# Nanobody design against 3-dehydroquinate dehydratase

The target is a bacterial 3-dehydroquinate dehydratase: MKILVVNGPNLNLLGTREPEIYGTVSMEELKGMIAGRALQIGAEVEFFQSNQEGEIIDFIHRYRDADGMIINPAALTHTSFAIRDAISAVDMTAVEVHLSNIHSREEFRRISLIAPVCIGQISGFGIGSYFLGLEALVNHLGKGNTPGVGNV

The starting nanobody, numbered sequentially rather than by an antibody scheme, is: EVQLVESGGGLVQPGGSLRLSCAASGRTGSNYIMAWFRQAPGQEREFVAGISQRFDLTLYADSVRGRFTNSRDNSKNTLYLQMNSLRAEDTAVYYCAALGGLNLDWNYILRNADYWGQGTLVTVSS

Co-folded model of the target and the binder:
Amino acid sequence: MKILVVNGPNLNLLGTREPEIYGTVSMEELKGMIAGRALQIGAEVEFFQSNQEGEIIDFIHRYRDADGMIINPAALTHTSFAIRDAISAVDMTAVEVHLSNIHSREEFRRISLIAPVCIGQISGFGIGSYFLGLEALVNHLGKGNTPGVGNV
Amino acid sequence: EVQLVESGGGLVQPGGSLRLSCAASGRTGSNYIMAWFRQAPGQEREFVAGISQRFDLTLYADSVRGRFTNSRDNSKNTLYLQMNSLRAEDTAVYYCAALGGLNLDWNYILRNADYWGQGTLVTVSS
Repeated sequence: MKILVVNGPNLNLLGTREPEIYGTVSMEELKGMIAGRALQIGAEVEFFQSNQEGEIIDFIHRYRDADGMIINPAALTHTSFAIRDAISAVDMTAVEVHLSNIHSREEFRRISLIAPVCIGQISGFGIGSYFLGLEALVNHLGKGNTPGVGNV
Repeated sequence: EVQLVESGGGLVQPGGSLRLSCAASGRTGSNYIMAWFRQAPGQEREFVAGISQRFDLTLYADSVRGRFTNSRDNSKNTLYLQMNSLRAEDTAVYYCAALGGLNLDWNYILRNADYWGQGTLVTVSS
């Protein structure tokens, strides 16, 4: 099972700036933790991060044969019809994730243009949102079910 | 209501080992994150190691990775920190913390922990 993990603008700085707001786990640490957890539940992951909307779209197109995607679009959540359309165009099974609870913030952060084309959204659990998203996606796809895999 | 009691601190020479224990009384369930923090004199409290039973994950600060091992005994409701290759900079009061929920960020845990122990002193003396 192949799962994409896509991170939008500024997430390359995770763990290095504003730790009281964004946490202290680096993007490299998070990748390792997600890869390790994915392996335990029968999936392999392909990571991508970009500050550029177009690069994210091109990545989704390039890896359109993946089984699913976890996406944290960051600020592009609220503005990118283009990413929304890319997900739909390749019929990607996607879960949207966020570190912070976007619904407890400014009114303009409460609307996600990405969520309507995803199977669900997980928001406000810090890096835990990625692990919950991975679990939800793998369960939805019905992949990674082997004897004993239900240990999640 | 949970009470956390740390033990196992003491004086040790550089290169030595200690094993810290954090005994939890009350119900912590699998959705609690358990973590070790430490505070040297005049310093801010810093993350050492954390464990999430829900996600089967252990997180370590870079300064202790490879030297410290965090583990949990569910039958005793006890968190352990095995500290090997101890250095002078490991001298601190070590605190156990517990947070209900699923957030694995140490800064979030530091600000939002539901319970703290009273601490156990580790002195690494050369």

All structures and binding effects here are computed estimates, and only experiments could confirm them.

## CDR2 and CDR3 around the target's Leu132

What happens when the binder's CDR2 takes the edit phenylalanine 55 to leucine?

Predicted affinity is lower. In the starting design, Phe55 rests against the target's Phe131 and Leu132, a nonpolar patch on a helix. The candidate cannot be placed reliably on the target, so its contacts are unknown. Leucine is also hydrophobic, which suggests that this patch favors the broader face of an aromatic ring. The starting design remains the reference, the best design so far, from which each candidate is made and against which it is judged.

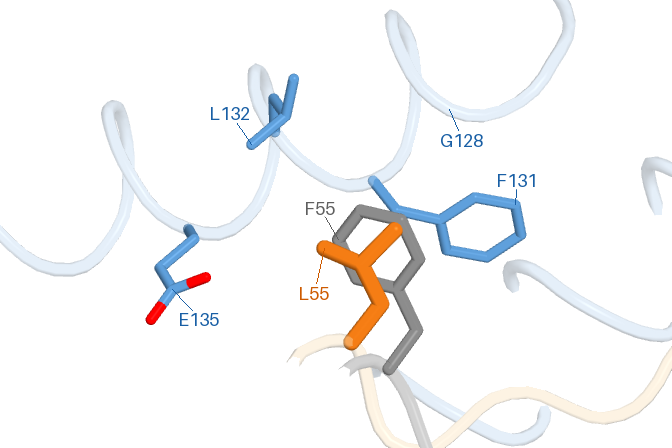
Phenylalanine 55 to leucine, with the old side chain in gray, the new one in orange and the target's Gly128, Phe131, Leu132 and Glu135 in blue. The close-ups each come from a single predicted structure, whose polar contacts are dashed; the description keeps to bonds found in a majority of the models.

How does a candidate fare with two CDR3 edits, leucine 102 to phenylalanine and asparagine 107 to glycine?

It is predicted to bind better. Leu102 meets only the target's Leu132, whereas Phe102 also reaches Phe125. Asn107 merely grazes the target's Pro19, Glu20 and Thr24, while Gly107 makes a backbone hydrogen bond to Thr24. The binder's Asp105 also gains packing against Thr24 and a hydrogen bond to the backbone of the target's Val25. The ring plausibly covers more nonpolar surface while glycine lets the loops draw closer, though this comparison cannot divide the credit. Both edits enter the reference.

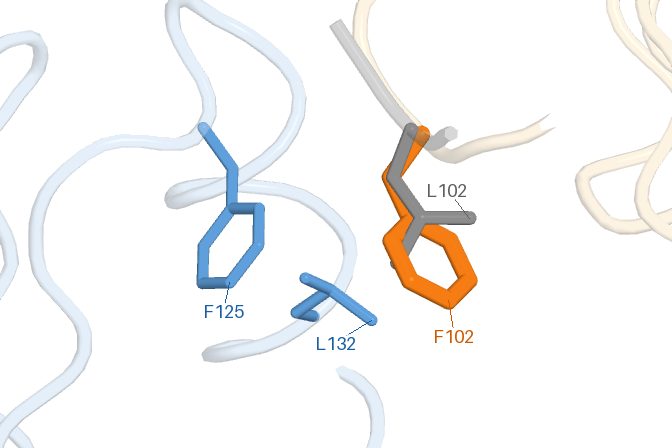
Leucine 102 to phenylalanine, beside the target's Phe125 and Leu132.

What follows from editing the same positions again, phenylalanine 102 to tryptophan and glycine 107 to serine?

The modelled interface deteriorates, and neither edit is kept. Trp102 touches the same target residues as phenylalanine, Phe125 and Leu132, so its extra bulk finds no new partner. Ser107 lacks glycine's backbone hydrogen bond and only brushes the target's Tyr22 and Thr24. The binder's Asp105 stops packing against Thr24, and its Arg111 loses a salt bridge to the target's Glu20. A side chain at 107 may hold the loops apart, but tryptophan could share the blame.

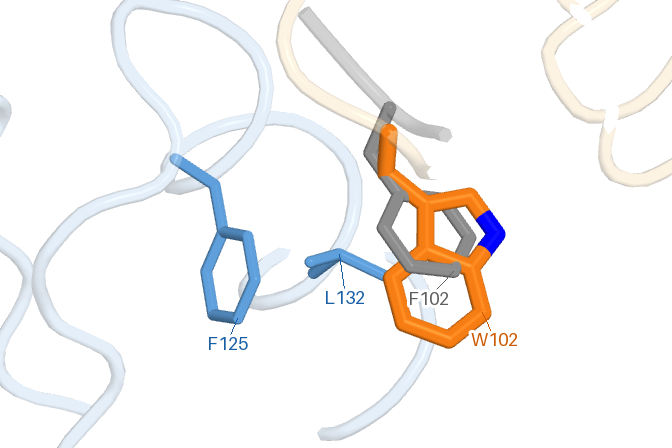
Phenylalanine 102 to tryptophan, with the target's Phe125 and Leu132.

Next along CDR3, what is the effect of asparagine 103 to tyrosine?

This candidate is inferior by the score, so Asn103 stays. Both side chains lie against the target's Phe125, and the tyrosine ring picks up no further partner. Meanwhile, the binder's Asp105 loses its hydrogen bond to the backbone of the target's Val25. One reading is that the larger residue nudges CDR3 and disturbs a contact farther along the loop.

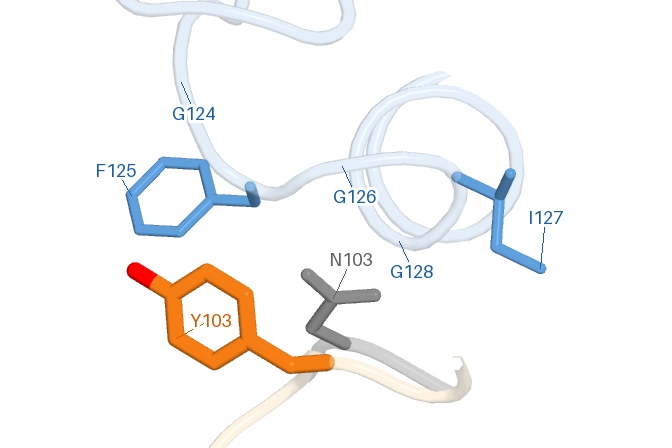
Asparagine 103 to tyrosine, alongside the target's stretch from Gly124 to Gly128.

Suppose phenylalanine 55 to tryptophan in CDR2 is paired with glycine 100 to arginine in CDR3. Which way does the prediction move?

Predicted affinity is higher, and the candidate becomes the reference. Trp55 retains the packing against the target's Phe131 and Leu132, extends it to Arg37 and Gly128, and hydrogen-bonds to Glu135. Tryptophan suits such a mixed surface because its broad ring system carries an NH donor. Position 100 has no persistent target contact before or after. The binder gives up a hydrogen bond from Asp56 to the target's Gln40, along with the salt bridge from Arg111 to Glu20. Although the new contacts belong to Trp55, that does not establish which edit is responsible.

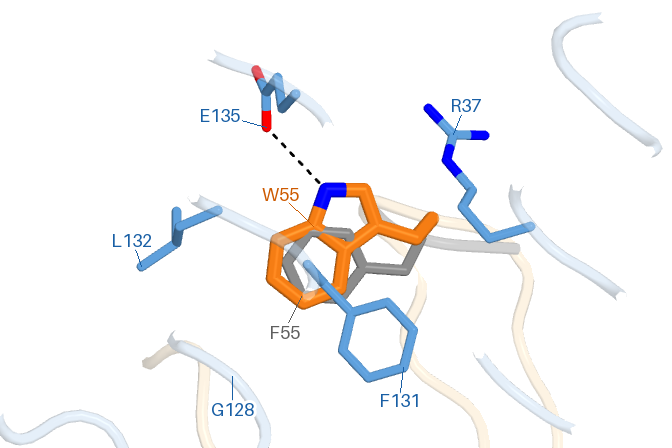
Phenylalanine 55 to tryptophan, among the target's Arg37, Gly128, Phe131, Leu132 and Glu135.

With Arg100 in place, what comes of two reversions in the binder, tryptophan 55 to phenylalanine and phenylalanine 102 to leucine?

The candidate is predicted to bind worse and is set aside. Phe55 holds on to the target's Phe131 and Leu132 but lacks tryptophan's contacts with Arg37, Gly128 and Glu135. Leu102 here touches the target's Phe125 and Leu132, just as Phe102 does. Both edits shrink a side chain lying on nonpolar surface, so either might account for the decline.

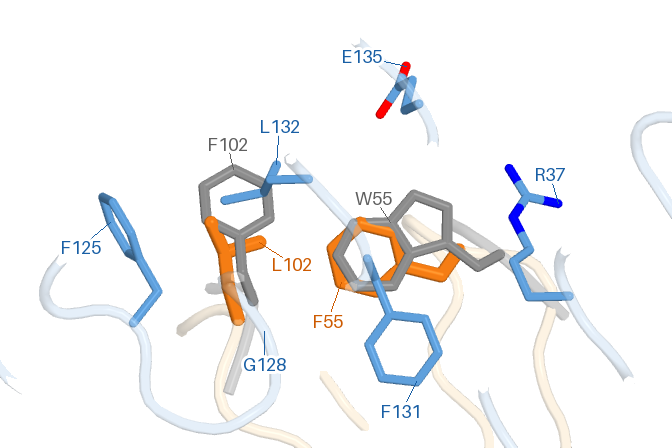
Tryptophan 55 to phenylalanine and phenylalanine 102 to leucine, with target residues including Arg37, Phe125, Phe131, Leu132 and Glu135.

And what does tryptophan 55 to phenylalanine do alone?

Predicted affinity is about the same, and the reference keeps Trp55. Phe55 again sits against the target's Phe131 and Leu132. The bond to Glu135 is gone, but a backbone hydrogen bond to the target's Arg37 appears, and the binder's Asp56 settles against Gln40, perhaps in compensation.

This candidate differs from the previous one only at 102, so phenylalanine there appears preferable to leucine even when both touch the same partners. The result also cautions against crediting the earlier gain to Trp55 alone. Arg100 may contribute in a way the contacts do not explain.

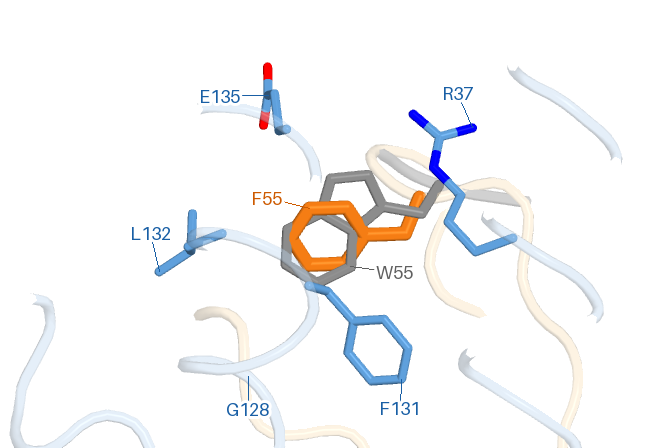
Tryptophan 55 to phenylalanine, near the target's Arg37, Gly128, Phe131, Leu132 and Glu135.

## The target's surface from Pro19 to Glu29

What is the result of aspartate 105 to tyrosine in CDR3?

The modelled interface deteriorates sharply, and the edit is dropped. In the reference, Asp105 nestles against the target's Gly23, Thr24 and Val25, hydrogen-bonding to the backbone of Thr24 and Val25 and to the Thr24 side chain. A compact carboxylate is well suited to accepting bonds from a loop's NH and hydroxyl groups. The tyrosine candidate has no dependable binding orientation, probably because a bulky ring cannot reproduce that close polar fit.

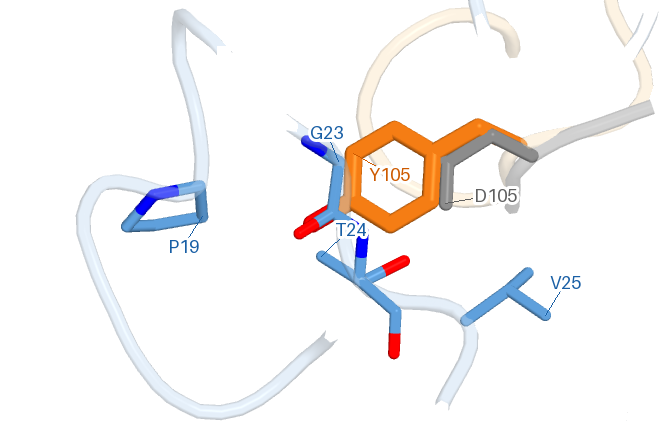
Aspartate 105 to tyrosine, overlaid on the reference pose with the target's Pro19, Gly23, Thr24 and Val25.

How does the binder respond to leucine 59 to glutamate in CDR2 together with phenylalanine 102 to arginine in CDR3?

It is predicted to bind far worse, leaving the reference unchanged. Leu59 lies against the target's Glu29, where a glutamate would bring like charges together. Phe102 lies on the target's Phe125 and Leu132, where arginine would put a charge on nonpolar surface. Either mismatch could be costly, but both are inferences: the edits come together, and the candidate's placement is too uncertain to reveal new contacts.

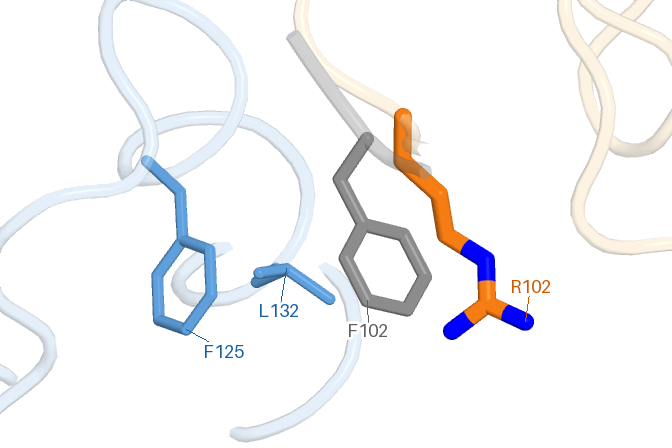
Phenylalanine 102 to arginine, laid onto the reference pose beside the target's Phe125 and Leu132.

Where does arginine 111 to lysine, in CDR3, leave the design?

The candidate is roughly level with the reference by the score, and Arg111 stays. Arginine makes only glancing contact with the target's Pro19 and Glu20, whereas lysine forms a salt bridge with Glu20. Charge pairs exposed to water often yield little net benefit, which may be the case here. That would also fit the earlier candidate that improves while losing a bridge to Glu20.

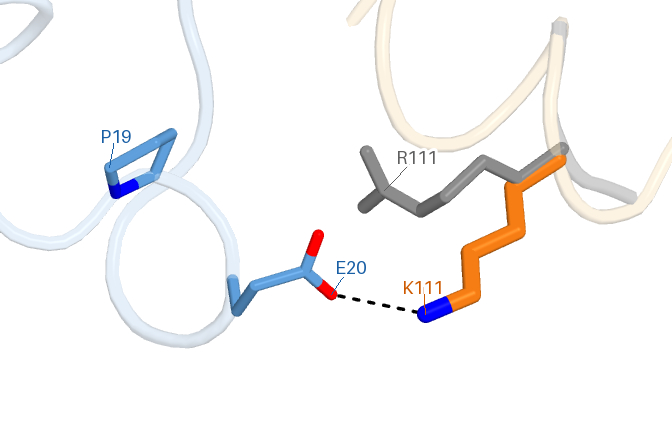
Arginine 111 to lysine, next to the target's Pro19 and Glu20.

## CDR2 at the target's Glu135

What does CDR2 make of arginine 54 to tyrosine combined with tryptophan 55 to phenylalanine?

Predicted affinity is lower, so neither edit carries forward. Arg54 forms a salt bridge with the target's Glu135, while Tyr54 simply leans against it. Phe55 trades tryptophan's wider contacts for a backbone hydrogen bond to the target's Arg37, keeping Phe131 and Leu132 as partners. Since that edit is about neutral alone, the likelier cause is the loss of the positive charge at 54.

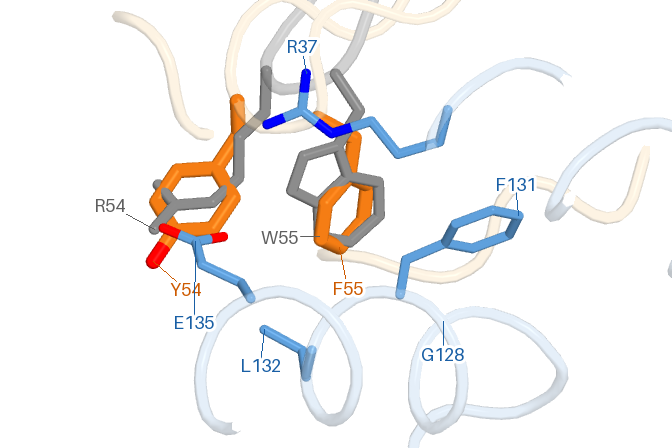
Arginine 54 to tyrosine and tryptophan 55 to phenylalanine, with the target's Arg37, Gly128, Phe131, Leu132 and Glu135.

What if arginine 54 to tyrosine comes instead with threonine 28 to leucine in CDR1?

By the score this candidate is inferior, and the reference stands. Neither residue at 28 has a lasting contact with the target. Tyr54 now hydrogen-bonds to the target's Glu135 and packs against it and Val152, but the salt bridge is gone, and the binder's Phe102 loses touch with the target's Phe125. An effect of Leu28 cannot be excluded. Still, both Tyr54 candidates suggest that a neutral side chain is a poor substitute for arginine opposite this carboxylate.

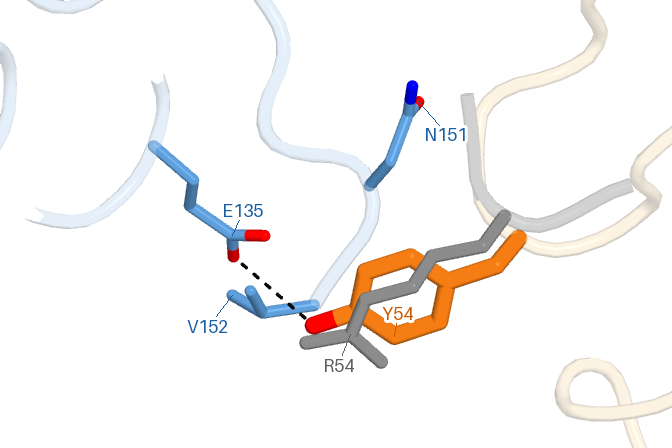
Arginine 54 to tyrosine, near the target's Glu135, Asn151 and Val152.

## The target's Met33 and Arg37 helix and Thr24 loop

How do leucine 57 to tryptophan in CDR2 and aspartate 105 to tyrosine in CDR3 perform together?

Predicted affinity is much lower, and both edits are discarded. In the reference, Leu57 lies against the target's Arg37 and Phe131, while Asp105 bonds to the Thr24 loop. No trustworthy arrangement emerges for the candidate. Tyr105 causes a large drop even alone, so this result says little about whether tryptophan fits at 57.

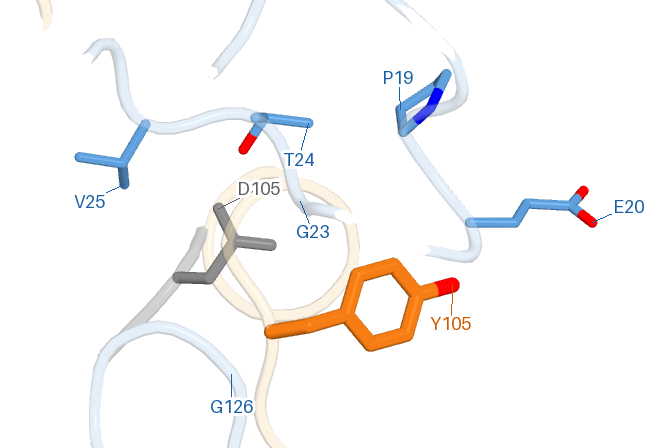
Aspartate 105 to tyrosine, superimposed on the reference pose with target residues including Gly23, Thr24 and Val25.

What happens in CDR3 with phenylalanine 102 to leucine and aspartate 105 to serine?

The candidate is predicted to bind worse and is not adopted. Leu102 keeps the target's Leu132 but loses Phe125. Ser105 hydrogen-bonds to the backbone of the target's Ile21 in place of aspartate's network around Thr24, and the binder shifts position.

In the new pose, the binder's Leu57 reaches the target's Met33, while its Asn103 and Leu104 hydrogen-bond to the target backbone at Gly124 and Phe125, respectively. However, its Trp55 and Leu57 leave Arg37, and its Asp56 loses a backbone hydrogen bond to Gln40. The fresh contacts apparently do not repay the losses. Because Leu102 already looks unfavorable, serine's share remains uncertain.

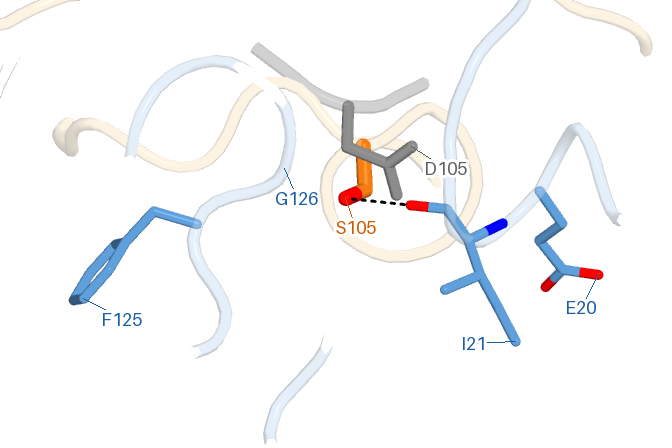
Aspartate 105 to serine, with the old binder laid onto the new pose beside the target's Glu20, Ile21, Phe125 and Gly126.

What effect does leucine 57 to isoleucine have in CDR2?

The modelled interface improves, making this candidate the reference. Ile57 preserves leucine's packing against the target's Arg37 and Phe131 and adds Met33. The two side chains are equal in size and both hydrophobic, but isoleucine branches closer to the backbone. That shape probably fits better where these helical residues of the target come together, and with no accompanying edit the credit belongs to position 57.

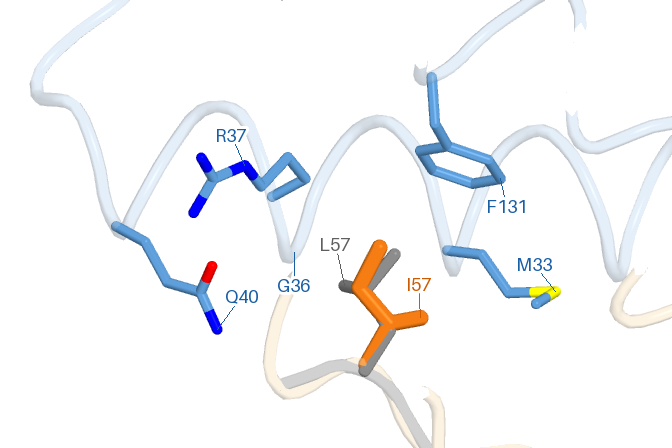
Leucine 57 to isoleucine, among the target's Met33, Gly36, Arg37, Gln40 and Phe131.

How does leucine 59 to serine, also in CDR2, compare?

Predicted binding is essentially unchanged, and Leu59 is retained. Leucine touches the target's Glu29 and Met33, whereas serine has no stable contact, and the salt bridge from the binder's framework Arg65 to Glu29 disappears too. These interactions seem to contribute little overall. The large drop with Glu59 and Arg102 is therefore unlikely to come merely from removing this leucine.

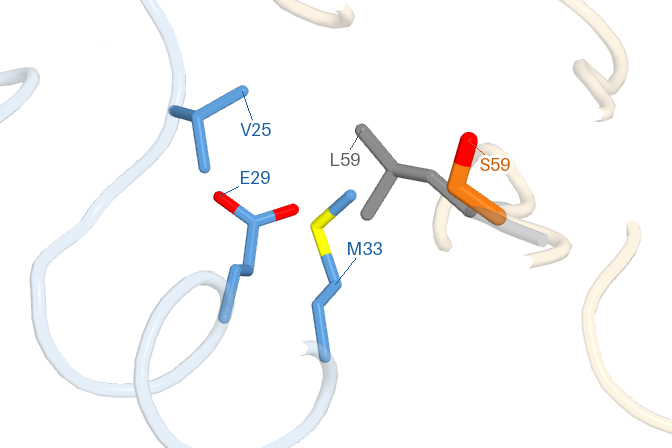
Leucine 59 to serine, with the target's Val25, Glu29 and Met33.

What does the prediction give for tryptophan 55 to glycine in CDR2?

The candidate is far inferior by the score, so Trp55 stays. In the reference, its rings rest on the target's Arg37, Phe131 and Leu132, and it hydrogen-bonds to Glu135. With glycine, the binder finds no convincing position on the target. Removing the side chain presumably leaves the patch uncovered and may loosen CDR2. The variants at 55 fit a need for aromatic surface: tryptophan and phenylalanine are comparable, leucine fares worse, and glycine far worse.

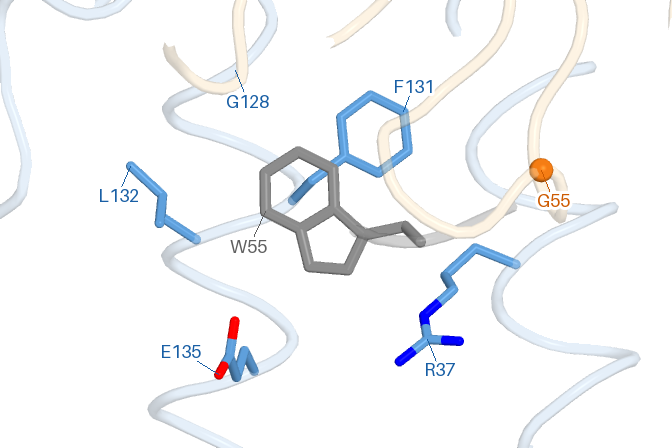
Tryptophan 55 to glycine, placed on the reference pose with the target's Arg37, Gly128, Phe131, Leu132 and Glu135.

## The interface as a whole

The best design overall is the reference that emerges from leucine 57 to isoleucine: EVQLVESGGGLVQPGGSLRLSCAASGRTGSNYIMAWFRQAPGQEREFVAGISQRWDITLYADSVRGRFTNSRDNSKNTLYLQMNSLRAEDTAVYYCAALRGFNLDWGYILRNADYWGQGTLVTVSS

It also carries phenylalanine 55 to tryptophan, glycine 100 to arginine, leucine 102 to phenylalanine and asparagine 107 to glycine. It is predicted to bind far better than the starting design, with moderate confidence in the modelled interface.

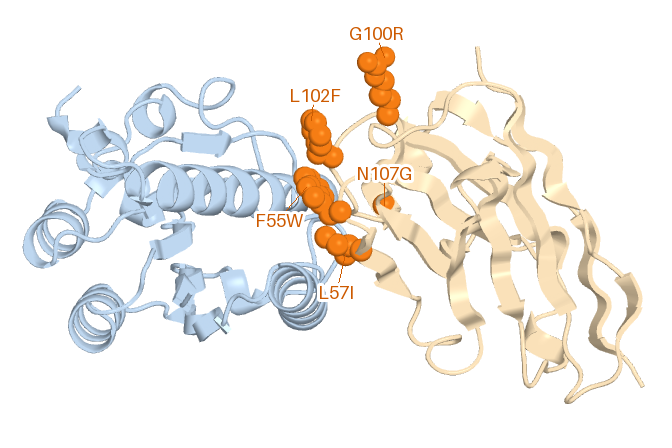
The final complex, with the target in pale blue, the binder in pale orange and the side chains that differ from the start as orange spheres.

The predictions favor a binder that covers the target's nonpolar surface with well-fitted side chains. That means an aromatic residue at 55 over the target's Phe131 and Leu132, isoleucine at 57 against Met33, Arg37 and Phe131, and phenylalanine at 102 across Phe125 and Leu132. Among polar contacts, they favor arginine at 54 opposite the target's Glu135 and aspartate at 105 against the Thr24 loop, accompanied by asparagine at 103 and probably glycine at 107. The binder's Leu104 and Trp106 also contact the target but are untested, and the role of its Arg100 is unresolved.

The predictions tolerate serine at 59 and lysine at 111, suggesting that salt bridges to the target's Glu29 and Glu20 are a low priority. They weigh most clearly against removing the ring at 55 or putting a bulky ring at 105. They also disfavor tyrosine at 103 and, on the evidence of paired edits, losing the charge at 54 or combining an acidic residue at 59 with a basic one at 102.